Client: A glutamine on a target loop sits in the middle of the site this nanobody covers. The target is an X8 domain-containing protein from Lupinus angustifolius.

Target sequence: MGSCNSSSWCIAKYLANDTELKNNILYVCDFLDDCKLIQPGGSCFIPDTLINHASVVMNEYYAKKGRNTWNCYFSGSGLITQSDPSYGSCKYA

Starting nanobody: QVQLQESGGGLVQPGGSLRLSCAASGSLSDLIWVGWYRQPPGKQREWVATIYRTGGKKYADSVKGRFAISRDNAKNTVYLQMNDLKPEDTAVYYCNAWSVDGSSWGQGTQVTVSS

Modelled complex:
């Protein structure tokens, strides 16, 4: 009976291009009004790559919207995974 | 790539106030966030405050209630109002911004809080 309802996560597809990744960050950061996780000094800033930053915020959006399949679409750039993508200091919601 | 320039640093006594400015070379509406960071002497750079283009604001615990971040879209400038300054606030203050064209840092402005 965990308090964790994170049975799935949303990440960027491996082959998503830079334009898609940048647009996903822009869209989600506007929605969240909070992207500290991927800003310098944030727990998910390292590694400093577009795909890492996009995946983190796409999942924040996915989790906040209720983890529906359409919440991970991102114009075809999102991938729902059942494997926890968290690493080191970076905990996916 | 947006260019950022900080100004407003200086020498101030404990308990005093300063307002820092971060002027952007382009429209603030293109910047997802603008953040203030500081690097105290001999220490690592640390986060201070962030303003998002939606108007959302976040602060480090060490400055909550004393510092206020704001922006003026007409002047393409973000401000950090620093009140009740303490010697531990002594640092070089940098602004940082992110857009779809990448991340940018200013060159920094020195703030010294000393008797």
């Amino acid at each position: 009976m965990g308090s964790c309802n994170s049975s799935s996560w949303c990440i960027a597809k491996y082959l998503a291009n830079d334009t898609e990744l940048k647009n996903n960050i822009l869209y989600v950061c506007d929605f969240l009004d909070d992207c500290k996780l991927i800003q310098p000094g944030g727990s998910c800033f390292i590694p400093d790559t577009l795909i890492n930053h996009a995946s983190v915020v796409m999942n924040e959006y996915y989790a906040k919207k209720g983890r529906n399949t359409w919440n991970c679409y991102f114009s075809g750039s999102g991938l729902i995974t059942q494997s926890d993508p968290s690493y080191g200091s970076c905990k996916y919601a | 790539q947006v260019q950022l320039q900080e100004s407003g640093g200086g020498l101030v006594q404990p308990g005093g106030s300063l307002r820092l400015s971060c002027a952007a070379s382009g429209s603030l509406s293109d910047l997802i966030w603008v953040g203030w960071y500081r690097q105290p002497p001999g220490k690592q750079r640390e986060w201070v405050a962030t303003i998002y283009r939606t108007g959302g604001k976040k602060y480090a615990d060490s400055v909550k209630g004393r510092f206020a971040i704001s922006r003026d879209n007409a002047k393409n400038t973000v401000y950090l109002q620093m009140n009740d300054l303490k010697p531990e606030d002594t640092a070089v203050y940098y602004c940082n911004a992110w857009s779809v064209d990448g991340s940018s840092w200013g060159q920094g402005t020195q703030v010294t809080v000393s008797s």

How do they meet?

Consultant: That glutamine is Q39, numbering each chain sequentially rather than by an antibody scheme. The binder's W33, T50 and Y52 surround it. CDR2 also meets the target's acidic D30, D33 and D34, while CDR1 and CDR3 lie against the helix bearing K22, I25 and L26. All structures and binding effects here are predicted from modelled interfaces, not measured. Each round mutates the template, the best design so far.

Client: Would you expect R to Y at position 53 to destabilise the complex?

Consultant: Yes, it is likely strongly destabilised. In CDR2, R53 lies against the target's L26 and forms a salt bridge with its D30. Tyrosine cannot supply that charge, which may be why no reliable pose emerges.

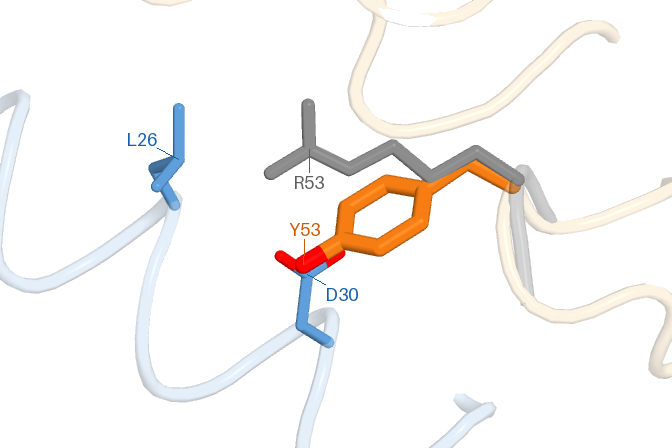
R to Y at position 53, overlaid on the earlier pose near target L26 and D30, with the old side chain gray, the new orange and the target blue. Here and below, any dashes link polar atoms that lie close in one sampled model; some don't hold up in repeat predictions, and the text doesn't count them.

Client: Is a variant with R to A at 53, T to H at 54 and W to H at 98 better, worse or the same?

Consultant: Far worse, by prediction, with no dependable placement. It gives up the salt bridge, T54's hydrogen bond to target D33 and the large ring against target I25. Any of these could matter.

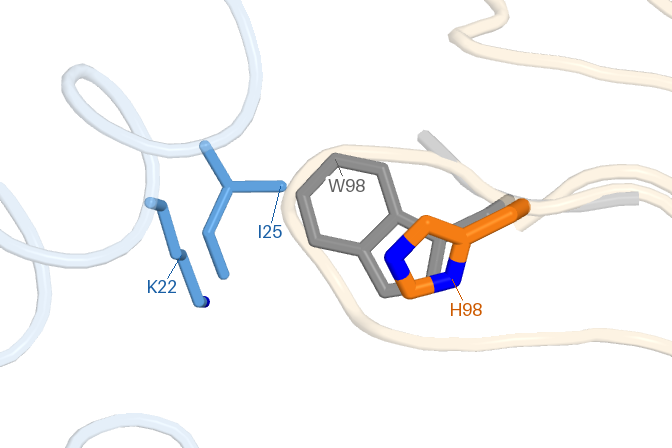
W to H at position 98, overlaid on the earlier pose near target K22 and I25.

Client: Suppose someone swaps in I to W at position 32. An upgrade?

Consultant: No, a large predicted downgrade. This CDR1 isoleucine rests on the target's L26 and C29. The variant finds no convincing pose, perhaps because tryptophan is too bulky there.

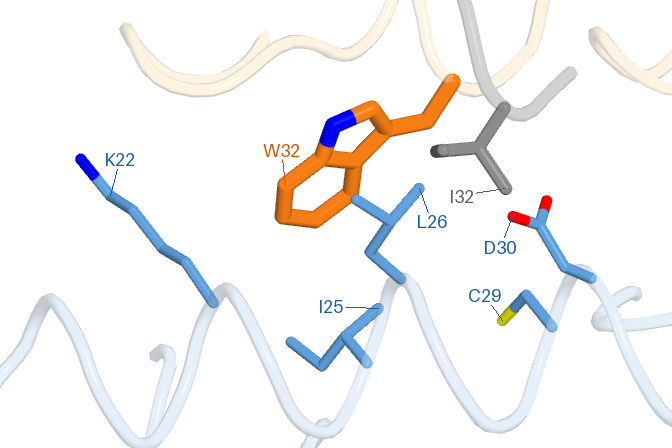
I to W at position 32, beside target K22, I25, L26, C29 and D30.

Client: Is binding preserved with V to L at position 100?

Consultant: Preserved and improved in the prediction, so this becomes the template. Both CDR3 residues touch the target's K22 and L26 and hydrogen-bond to K22 through their backbone. The partners are unchanged, though leucine's extra reach may give a snugger fit.

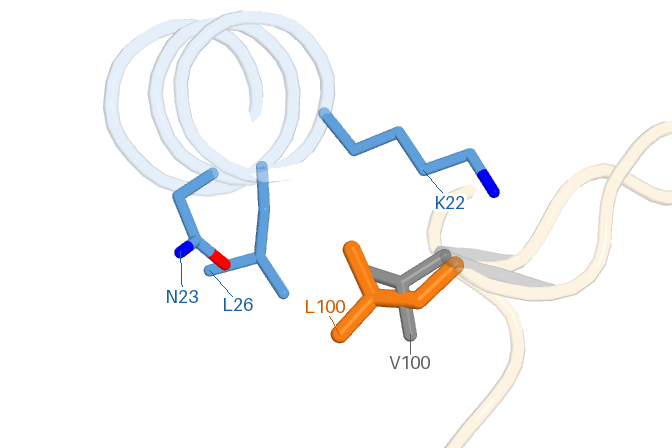
V to L at position 100, beside target K22, N23 and L26.

Client: What does G to S at position 56 do to affinity?

Consultant: Nothing meaningful is predicted, and the template stays. Glycine's backbone bonds to target D33, whereas serine bonds to that residue's backbone and nestles against it. The binder's Y52 also gains a hydrogen bond to D34, without evident benefit.

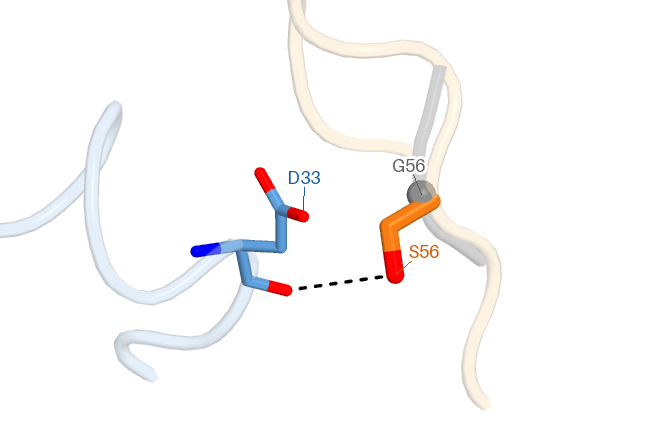
G to S at position 56, beside target D33.

Client: Would T to S at 54, G to D at 56 and L to Q at 100 destabilise the complex?

Consultant: Yes, likely severely, and no pose is trustworthy. Aspartate brings negative charge toward target D33, glutamine puts a polar group by L26, and serine trims the side chain touching D30. The causes can't be separated.

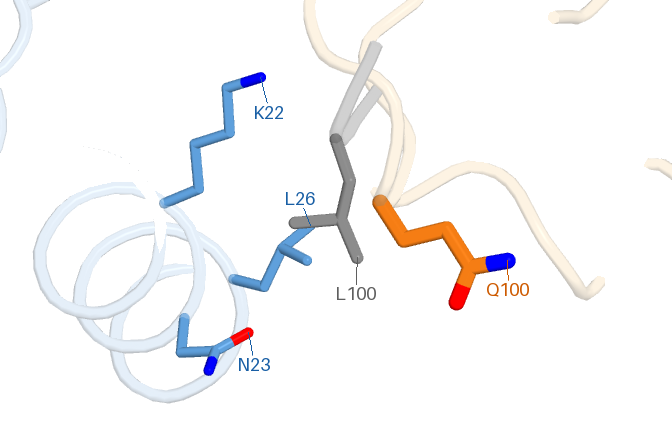
L to Q at position 100, beside target K22, N23 and L26.

Client: How does Y to H at 52, with T to I at 54 and G to A at 56, compare with the template?

Consultant: It is predicted far worse, with no settled pose. Y52 lies along target D33 to C35 and hydrogen-bonds to Q39 and the backbone of C35 and K36. Histidine probably can't span that network, though isoleucine also removes a hydroxyl near D33.

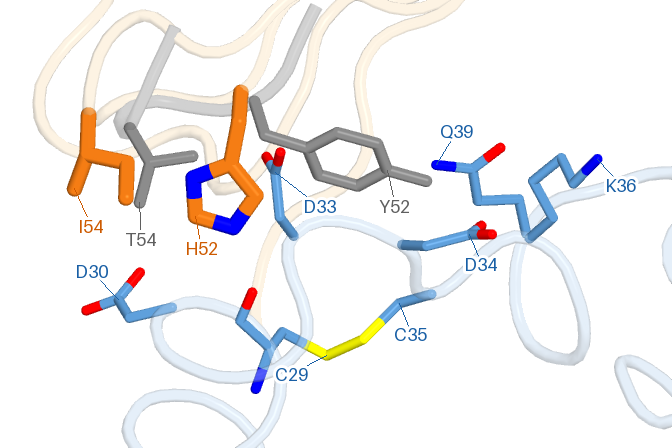
Y to H at 52 and T to I at 54, with target D30, D33, D34, C35, K36 and Q39.

Client: Would R to P at position 53 be an upgrade?

Consultant: No, a steep predicted downgrade, again without a reliable pose. Proline, like tyrosine, cannot pair with the target's D30, and it may also distort the loop.

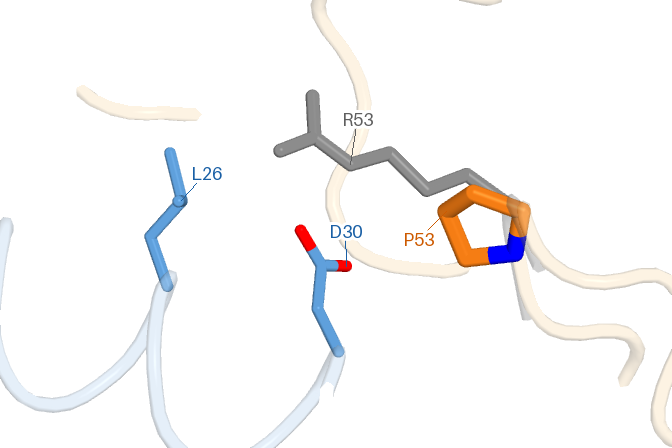
R to P at position 53, overlaid on the earlier pose near target L26 and D30.

Client: Is binding preserved with T to R at 54, G to S at 56 and K to T at 57?

Consultant: Preserved and improved, as modelled, and all three enter the template. R54 hydrogen-bonds to the backbone of target D30 and holds D33 through its own backbone. S56 rests on D33, and Y52 gains its bond to D34, although R53 leaves L26. Position 57 makes no lasting contact. Since serine alone was neutral, arginine beside this acidic patch is a plausible but unproven contributor.

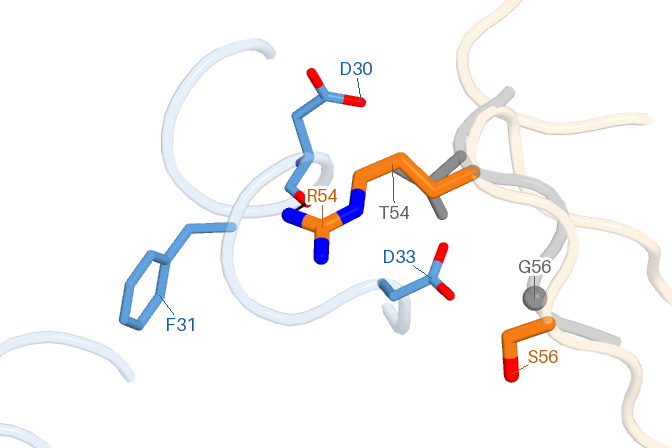
T to R at 54 and G to S at 56, with target D30, F31 and D33.

Client: What do L to F at 31, I to A at 32 and W to F at 98 do to affinity?

Consultant: Predicted affinity holds steady, so the template stays. Where W98 meets only target I25, F98 also reaches K22, L26 and L50. However, A32 gives up C29, S56 loses its backbone bond to D33, and the binder's F31 merely grazes L26. Gains and losses may cancel.

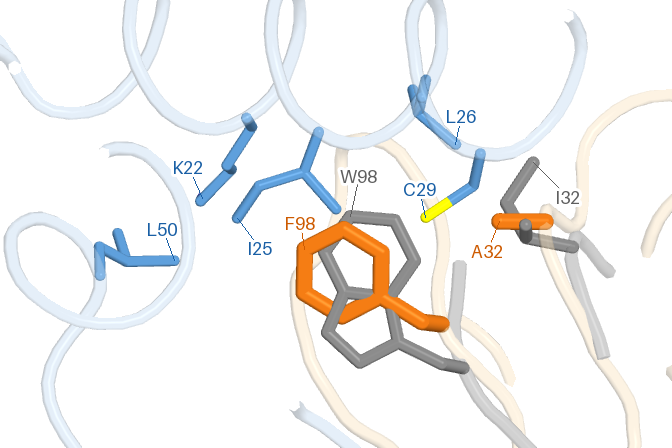
W to F at 98 and I to A at 32, with target K22, I25, L26, C29 and L50.

Client: Would D to S at the binder's position 30 destabilise the complex?

Consultant: No, stability likely stays the same. Neither residue at this CDR1 position makes lasting contact with the target, and the mutation isn't kept.

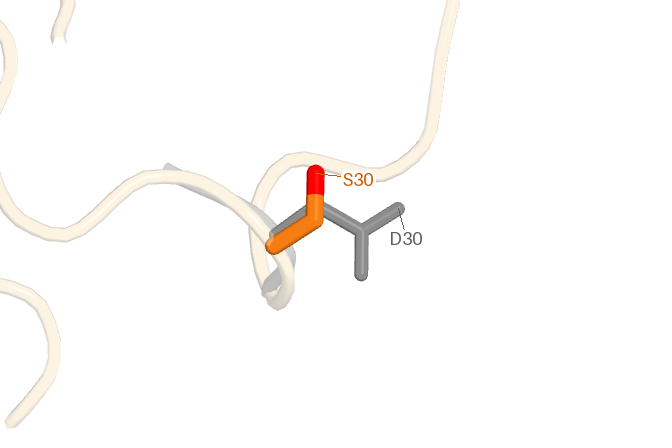
D to S at binder position 30, with no target residue close enough to draw.

Client: Is L to F at 31, with T to I at 57 and W to F at 98, better, worse or the same?

Consultant: Worse, by prediction. Positions 31 and 57 stay out of steady contact, and F98 reaches only target I25 and L26. The retained I32 may keep the ring from settling in, but the contacts don't clearly explain the drop.

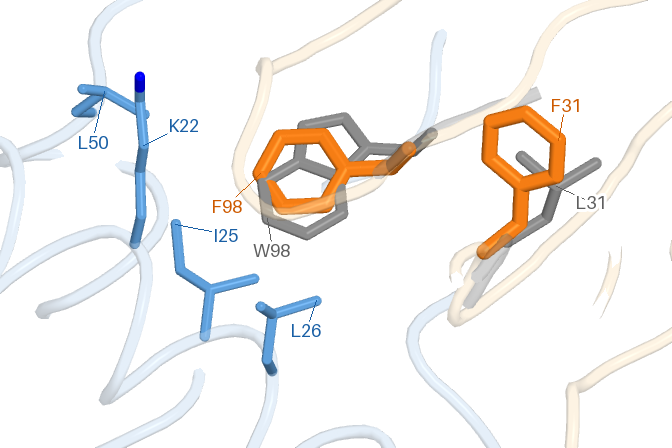
W to F at 98 and L to F at 31, with target K22, I25, L26 and L50.

Client: Suppose someone swaps in L to F at 31, S to G at 56 and L to V at 100. An upgrade?

Consultant: No, a predicted downgrade. Glycine no longer rests on target D33, valine stops packing against K22, and Y52 loses its bond to D34. The binder's F31 adds no steady contact to compensate.

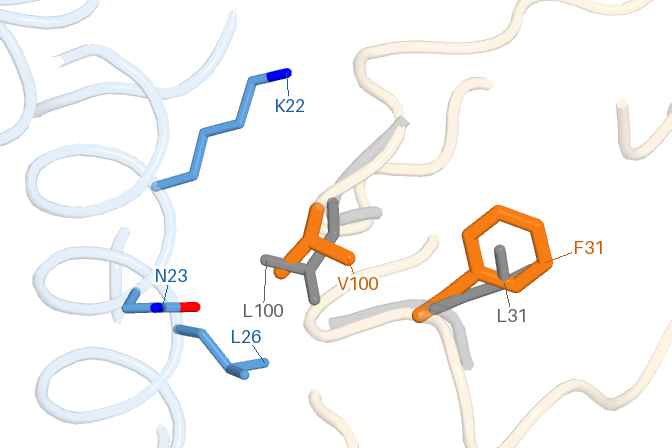
L to V at 100 and L to F at 31, with target K22, N23 and L26.

Client: Is binding preserved with I to N at 32, S to D at 56 and K to H at 58?

Consultant: No, predicted binding falls sharply, and no credible pose remains. Asparagine is polar against target L26 and C29, aspartate may repel D33, and histidine probably forfeits K58's salt bridge with D34.

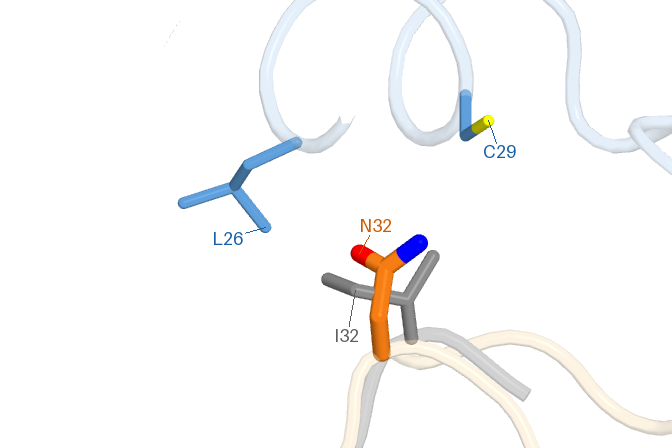
I to N at position 32, beside target L26 and C29.

Client: What do R to H at 53, W to M at 98 and L to Y at 100 do to affinity?

Consultant: They lower predicted affinity greatly. Histidine touches target L26 and D30 but makes no salt bridge. Methionine leaves I25 and only brushes the target's H53. Tyrosine still meets K22 and L26, but without the backbone hydrogen bond.

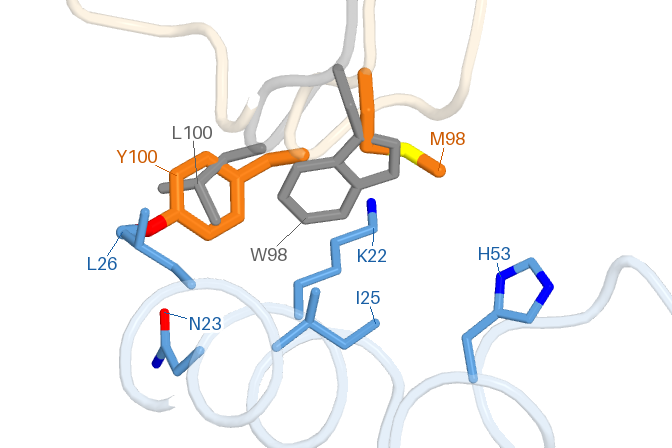
L to Y at 100 and W to M at 98, with target K22, N23, I25, L26 and H53.

Client: Would L to V at position 100, alone, destabilise the complex?

Consultant: Yes, it is likely destabilised. Valine keeps the backbone bond to target K22 and the contact with L26, but stops packing against K22. That supports the idea that leucine's length matters.

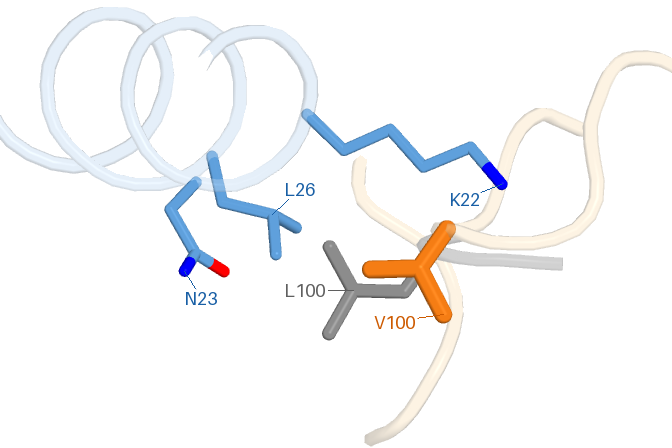
L to V at position 100, beside target K22, N23 and L26.

Client: How does I to L at 32, with K to H at 58 and W to Y at 98, compare?

Consultant: It is predicted worse. L32 loses target C29, and H58 touches D34 and K36 without a salt bridge. Y98 reaches only I25, as tryptophan does, while Y52's hold on D34 and Q39 loosens.

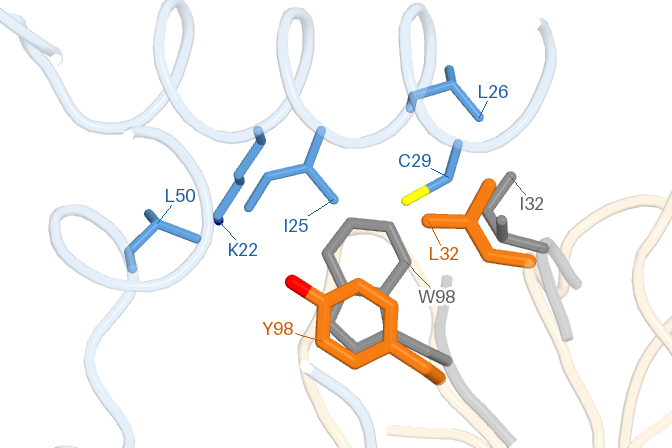
I to L at 32 and W to Y at 98, with target K22, I25, L26, C29 and L50.

Client: Would I to A at 32, W to F at 98 and S to L at 103 be an upgrade?

Consultant: Yes, a predicted upgrade, and the new template. A32 only skims target L26 and C29, perhaps leaving room for F98, which again spreads across K22, I25, L26 and L50. W33 gains C29 and L100 gains N23, though R54 and S56 lose backbone bonds to D33. Unlike serine, L103 reaches the target's nonpolar P40 and F45. That may be the advantage over the earlier A32 and F98 variant, but that one also differed at 31.

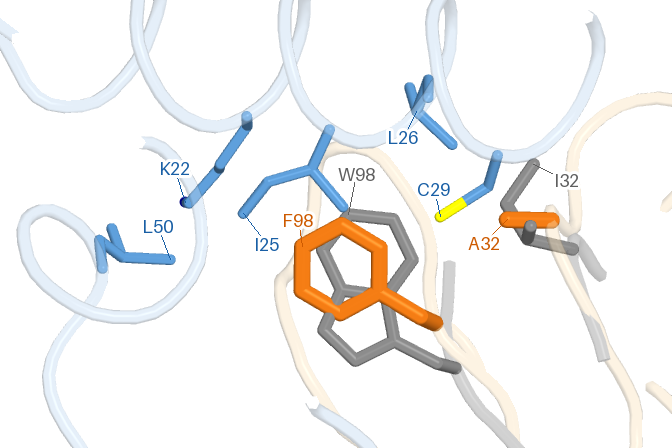
W to F at 98 and I to A at 32, with target K22, I25, L26, C29 and L50.

Client: Is binding preserved with T to R at 50, K to R at 58 and D to S at 101?

Consultant: No, predicted binding is reduced. R50 keeps the bond to target Q39 and presses against it and K36, while W33, W47 and Y52 lose packing on I38, K36 and Q39 respectively. That suggests crowding. R58 retains the D34 salt bridge but not the packing, and position 101 hardly meets K22 either way.

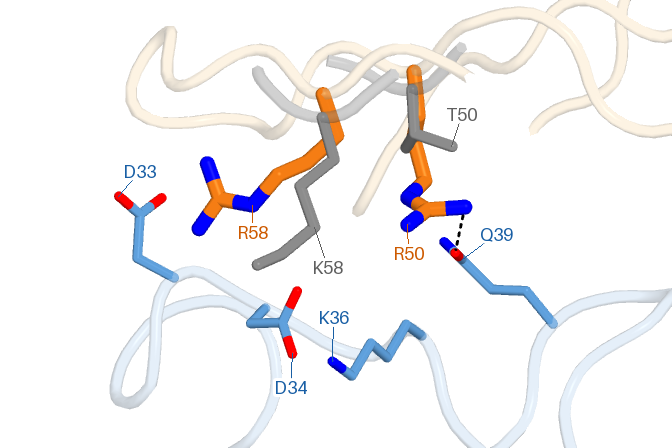
T to R at 50 and K to R at 58, with target D33, D34, K36 and Q39.

Client: Which design comes out best overall?

Consultant: The one carrying A32, R54, S56, T57, F98, L100 and L103. It is predicted to bind far better than the start, with a confidently modelled interface.

Final sequence: QVQLQESGGGLVQPGGSLRLSCAASGSLSDLAWVGWYRQPPGKQREWVATIYRRGSTKYADSVKGRFAISRDNAKNTVYLQMNDLKPEDTAVYYCNAFSLDGLSWGQGTQVTVSS

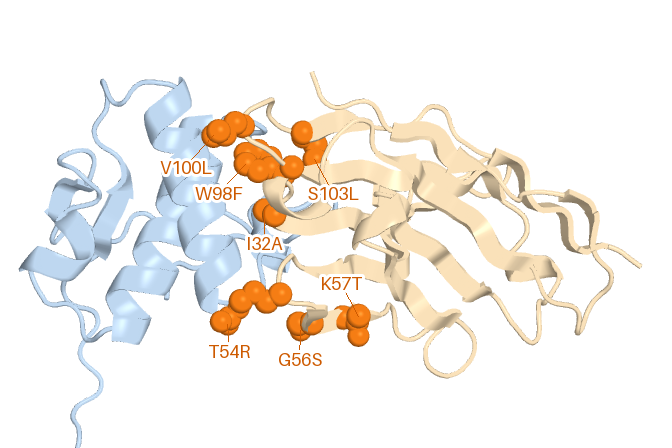
The final complex, with the target pale blue, the binder pale orange and side chains that differ from the start as orange spheres.

Client: So what does this target want from a binder?

Consultant: The predictions favor positive charge facing its acidic stretch: R53 and R54 by D30, and K58 by D34. Around the target's Q39, they favor keeping W33, a compact T50 and the hydrogen-bonding Y52. On its helix, they favor L100 against K22 and L26, and F98 over I25 and L50 paired with a small residue at 32. Its P40 and F45 suit a nonpolar L103, alongside the framework's Y37 and W105 on P40.

They disfavor replacing R53, putting tryptophan at 32 or shortening 100 to valine. Aspartate at 56, histidine at 58 and arginine at 50 also look unwise, though those appear only in combination with other mutations.